# Fitting an antibody to a helix and its neighboring loops on catechol 2,3-dioxygenase

The surface this antibody Fv covers is a largely polar helix, the loops that follow it and the edge of a second helix. It belongs to catechol 2,3-dioxygenase from Micromonosporaceae.

Target sequence: MAVQLNHTIVHTRDKRRSAQFLVQLLGLAQPTEYGPFLVVHVANDVSLDFVDDPGTIQPQHYAFLVTEKEFDQIFERIKAQGLTYWADPFHRRPGRINTNDGGRGVYWADPDGHNLEIITRPYGG

Starting design: VH: EVQLVQSGPELKKPGASVKVSCKASGYDSTDRLFNWVRQAPGQGLEWMGWISAALDEQTYADDFKGRFVFSLDTSVSTAYLQISSLKAEDTAVYYCERKYDENNWGQGTLVTVSS VL: DIQVTQSPSSLSASVGDRVTITCITSTDTYNNINWYQQKPGKVPKLLISGANVLQPGVPSRFSGSGSGTDFTLTISSLQPEDVATYYCLQVYNFIRTFGQGTKVEIK

Every structure and effect on binding here is computed, not measured, and reflects how a prediction model judges the interface. Antibody residues carry HC (heavy chain) or LC (light chain), and unprefixed residues are the target's. Numbering is sequential along each chain. Each round edits the running best, initially the starting design.

## The central helix and its flanks

Problem: What does HC S52Y do in CDR-H2?

Solution: It is predicted to be strongly deleterious. HC Ser52 hydrogen-bonds to target Glu76, and with tyrosine the antibody has no reliable placement. The bulky ring probably cannot fit where the small hydroxyl reaches the carboxylate.

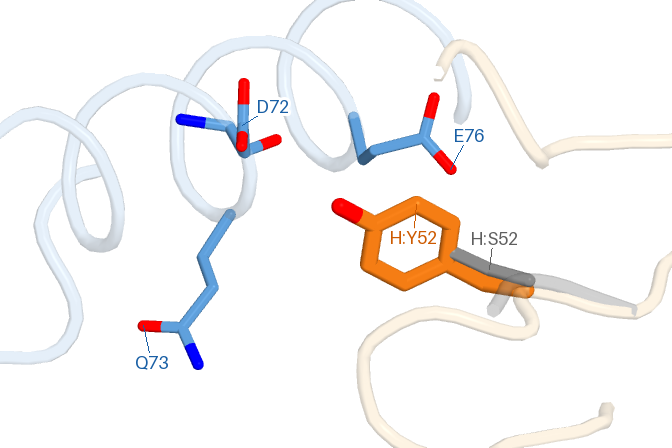
HC S52Y overlaid on the earlier pose near Asp72, Gln73 and Glu76, with the old side chain gray, the new orange and target residues blue. Throughout, dashed lines are the polar contacts of just the one model drawn; the discussion ignores those that don't recur across predictions.

Problem: How does LC F94V fare in CDR-L3?

Solution: It ranks far lower. LC Phe94 lies against Gln24, Arg77, Ala80 and Gln81, spanning both helices. Valine leaves the pose uncertain, plausibly because it is too short to bridge them.

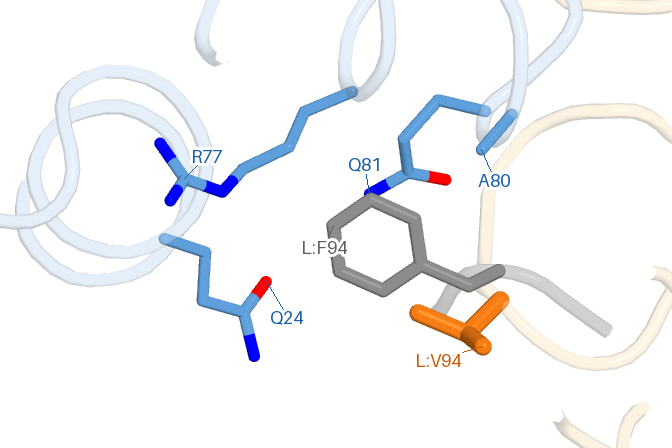
LC F94V overlaid on the earlier pose beside Gln24, Arg77, Ala80 and Gln81.

Problem: What about HC T30L + LC Y30F, in each chain's first CDR?

Solution: The pair is computed to be highly unfavorable. HC Thr30 touches Phe75, while LC Tyr30 rests on Arg17, Phe21 and Pro111. Both edits remove a hydroxyl, but no dependable complex emerges, and neither can be blamed alone.

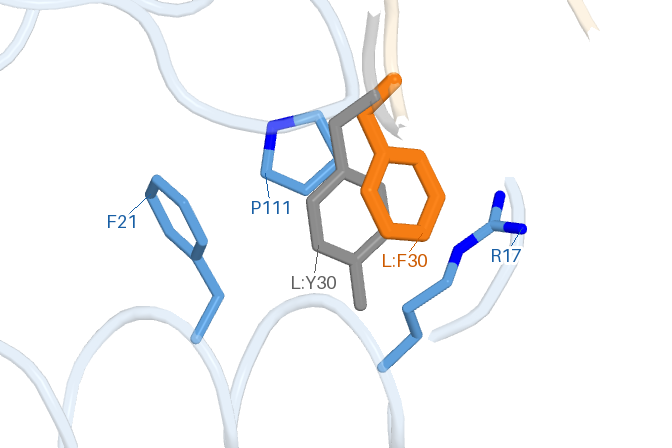
LC Y30F with Arg17, Phe21 and Pro111.

Problem: What follows from HC W50Y + LC G50R, in the second CDRs?

Solution: This round ranks far lower, with no trustworthy pose. HC Trp50 covers Ala80, and the LC Gly50 backbone hydrogen-bonds to Thr84. The smaller ring may lose packing, or arginine may crowd a close backbone approach.

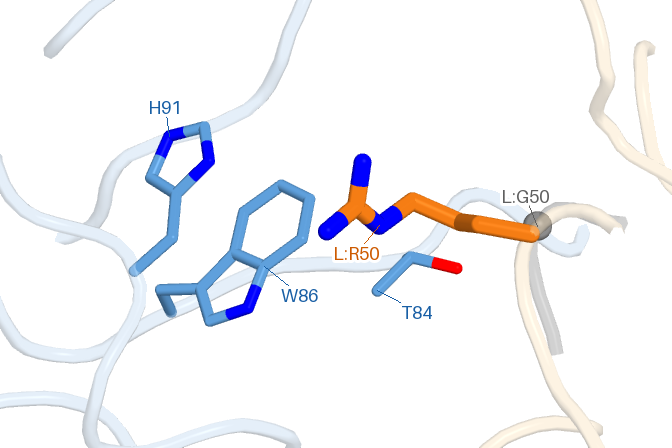
LC G50R overlaid on the earlier pose near Thr84, Trp86 and His91.

Problem: Where does LC N32L, in CDR-L1, rank?

Solution: It ranks much lower. LC Asn32 hydrogen-bonds to the Gln81 backbone at the helix's end. Leucine is similar in size but cannot make that bond, which may be why the model finds no convincing fit.

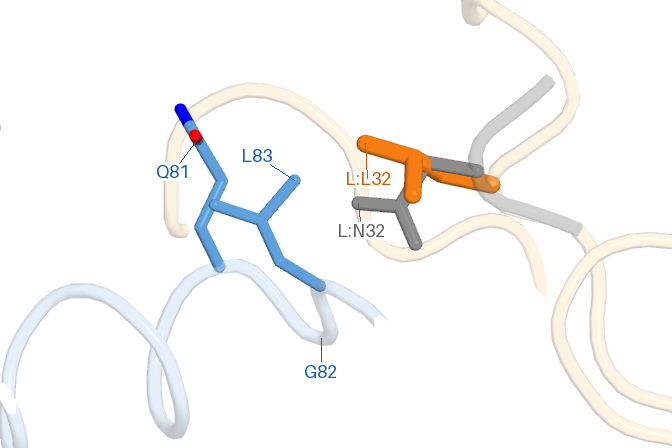
LC N32L beside Gln81, Gly82 and Leu83.

Problem: What is the effect of the framework edit LC S49G?

Solution: It is predicted to be deleterious. LC Ser49 hydrogen-bonds to Thr84, which glycine only grazes. The LC Asp28 salt bridge to Arg17 also disappears, as do backbone bonds from LC Asn93 and LC Phe94 to Gln81. The serine may therefore help position the whole light chain.

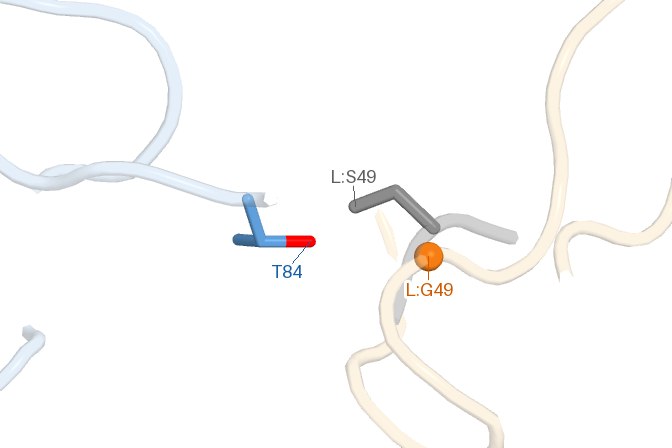
LC S49G next to Thr84.

Problem: Back in CDR-L3, how does LC F94D compare?

Solution: It is computed to be very unfavorable. Aspartate could in principle pair with Arg77, one of the ring's partners, yet no reliable pose results. Taken with valine, this suggests the site needs a broad nonpolar surface.

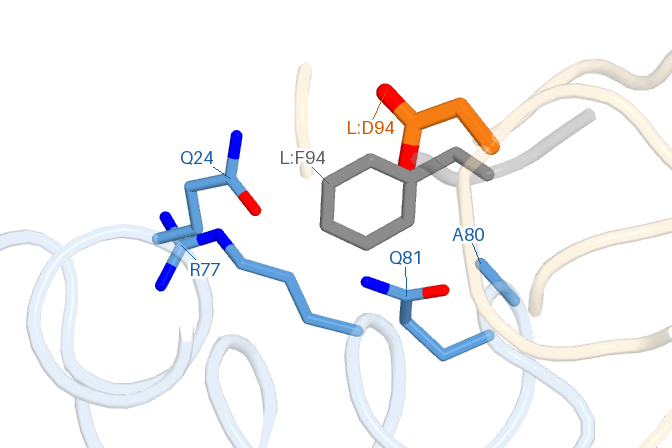
LC F94D overlaid on the earlier pose among Gln24, Arg77, Ala80 and Gln81.

Problem: What does LC Y30L do on its own?

Solution: It ranks far lower, so the starting design remains the running best. The placement becomes uncertain, perhaps because leucine lacks the reach and flat face that tyrosine offers Arg17, Phe21 and Pro111.

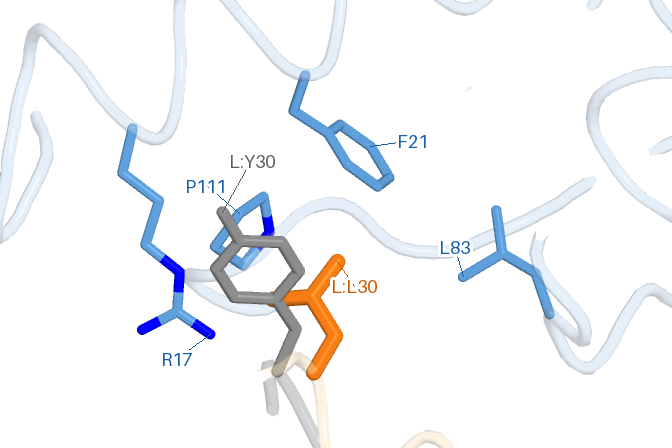
LC Y30L with Arg17, Phe21, Leu83 and Pro111.

## The acidic patch and the loop around target Arg96

Problem: How does HC A54N play out in CDR-H2?

Solution: It is predicted to be beneficial and joins the running best. Asparagine sits against Asp72 and Glu76, just as alanine does. Elsewhere, HC Asp31 gains contact with Lys79, and LC Pro56 with Pro94. An amide may suit this acidic surface better than a methyl, though the local contacts do not explain the gain.

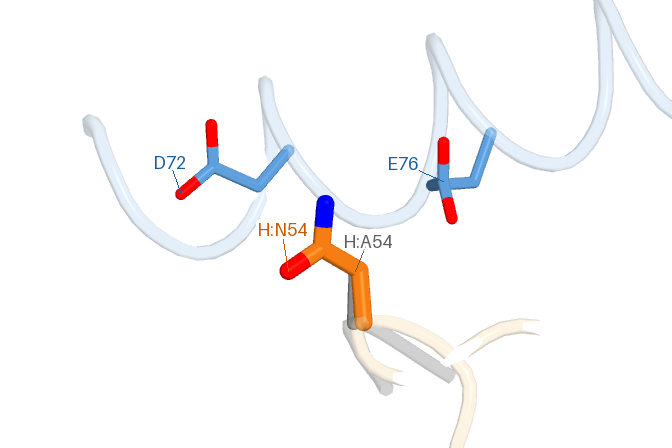
HC A54N beside Asp72 and Glu76.

Problem: What comes of HC D101E + LC Q55M, in CDR-H3 and CDR-L2?

Solution: The pair ranks higher, and both edits carry forward. HC Asp101 only brushes Tyr85 and target Arg96, whereas the longer glutamate lies against that arginine and forms a backbone-to-backbone hydrogen bond with Gly95. LC position 55 has no consistent target contact before or after. The contacts point toward the glutamate, but this round cannot assign credit.

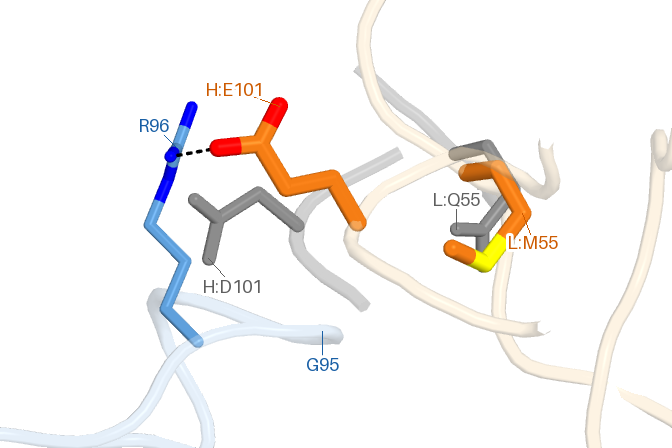
HC D101E + LC Q55M with target Gly95 and Arg96.

Problem: Within CDR-H3, what does HC K99L + HC E101D do?

Solution: It is predicted to be neutral and is not kept. HC position 99 trades a hydrogen bond to the Gly82 backbone for packing against Lys79. HC Asp101 touches Gly95 without the backbone bond and forms a salt bridge with target Arg96. New hydrogen bonds also link HC Asn54 to Gln73 and LC Arg96 to Ala80. Gains and losses may simply cancel.

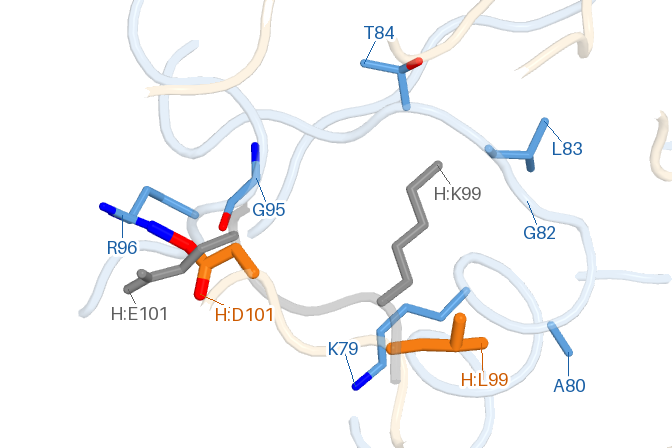
HC K99L + HC E101D near target Lys79, Gly82, Gly95 and Arg96.

Problem: How does CDR-H2 respond to HC L55S?

Solution: The edit is computed to be strongly unfavorable. HC Leu55 stretches across Gln73, Glu76 and Arg77, while serine scarcely reaches Glu76. HC Asn54 gains a hydrogen bond to Glu76 but leaves Asp72, and LC Phe94 loses its backbone bond to Gln81. Even charged side chains have nonpolar stems, and leucine probably serves to cover them.

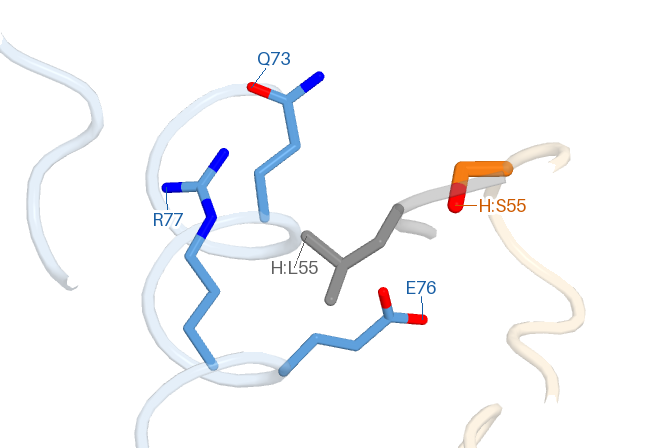
HC L55S with Gln73, Glu76 and Arg77.

Problem: What happens with HC R32S in CDR-H1?

Solution: It ranks higher and becomes the running best. Despite its complementary charge, HC Arg32 hardly meets Glu76. Serine hydrogen-bonds to it through both backbone and side chain, and LC Arg96 gains a bond to the Ala80 backbone. The smaller residue likely lets the loop settle against the helix.

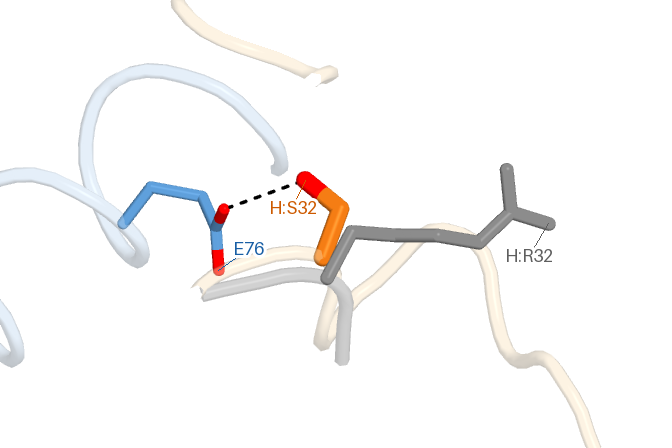
HC R32S next to Glu76.

## The rim and the surface around Ala80

Problem: How does LC V53T fare in CDR-L2?

Solution: It ranks about level, and valine stays. LC Val53 contacts Thr84, Trp86 and Pro94, and threonine retains all but Trp86. Their shared branched shape may matter more here than polarity.

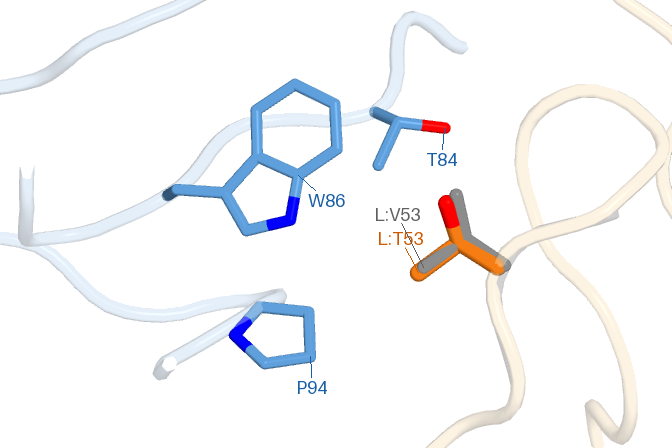
LC V53T beside Thr84, Trp86 and Pro94.

Problem: What does HC T30I + LC Y30W do to the first CDRs?

Solution: The pair is predicted to be neutral and is set aside. In the running best, HC Thr30 makes a backbone hydrogen bond to Lys79 and touches Arg104, whereas isoleucine meets Phe75. LC Trp30 loses tyrosine's hydrogen bond to Arg17 but still rests on Arg17 and Pro111. A large aromatic may suffice there, although the two edits could offset each other.

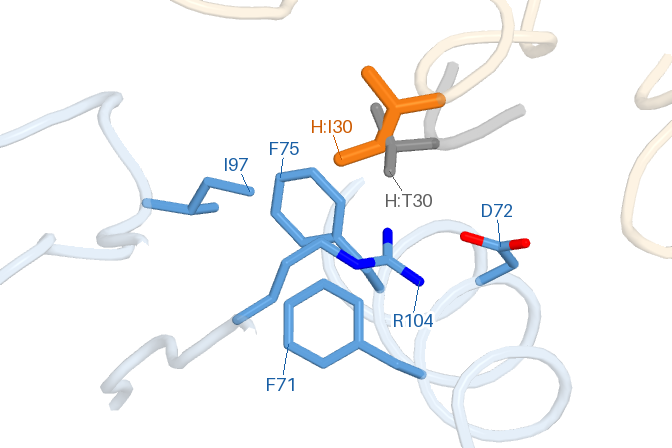
HC T30I near Phe71, Phe75 and Arg104.

Problem: Where does HC L33G, in CDR-H1, rank?

Solution: It ranks lower. Glycine keeps the backbone bond to Glu76 but gives up leucine's packing against Lys79 and Ala80. HC Asp31 loses its salt bridge to Lys79, and HC Ser32 its backbone bond to Glu76. New CDR-H2 contacts, and relief of the like-charge approach between HC Asp31 and Glu76, apparently do not compensate.

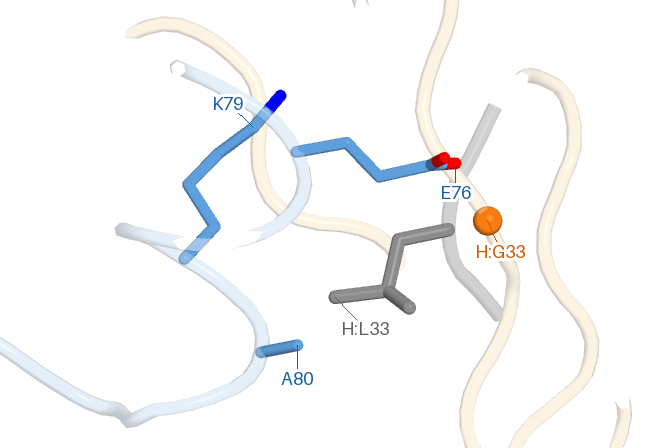
HC L33G with Glu76, Lys79 and Ala80.

## The whole interface

The overall best design carries HC R32S + HC A54N + HC D101E + LC Q55M. It ranks far higher than the start, and its interface is predicted with confidence.

Final design: VH: EVQLVQSGPELKKPGASVKVSCKASGYDSTDSLFNWVRQAPGQGLEWMGWISANLDEQTYADDFKGRFVFSLDTSVSTAYLQISSLKAEDTAVYYCERKYEENNWGQGTLVTVSS VL: DIQVTQSPSSLSASVGDRVTITCITSTDTYNNINWYQQKPGKVPKLLISGANVLMPGVPSRFSGSGSGTDFTLTISSLQPEDVATYYCLQVYNFIRTFGQGTKVEIK

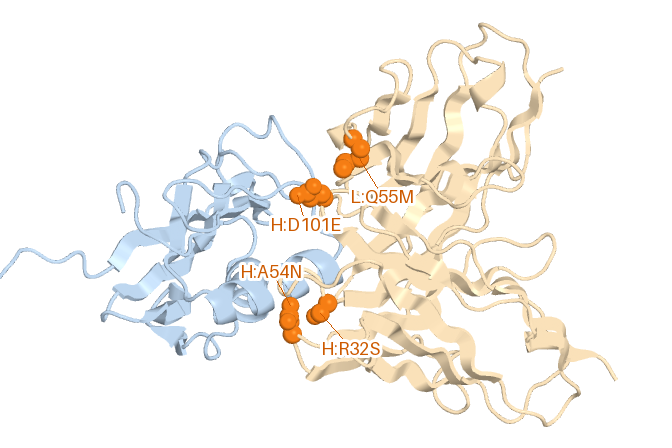
The final complex, with the target pale blue, the antibody pale orange and side chains that differ from the start as orange spheres.

The predictions favor a binder that grips the helix from Asp72 to Gln81. Around Glu76, they prefer compact polar side chains: serine at HC 32 and HC 52, and asparagine at HC 54. Along the helix, they favor nonpolar cover from HC Leu33, HC Leu55 and LC Phe94.

On the flanks, they favor hydrogen bonds from LC Asn32 to the Gln81 backbone and from LC Ser49 to Thr84, plus a large aromatic at LC 30 against Arg17 and Pro111. An acidic residue at HC 101 appears to suit target Arg96, and HC Trp50 and LC Gly50 look worth keeping, though both readings rest on paired edits.

The predictions argue against shrinking the packing residues, removing those light-chain hydrogen bonds or putting bulk at HC 52. They also caution against choosing by charge alone: facing Glu76 from HC 32, a well-placed serine ranks above arginine.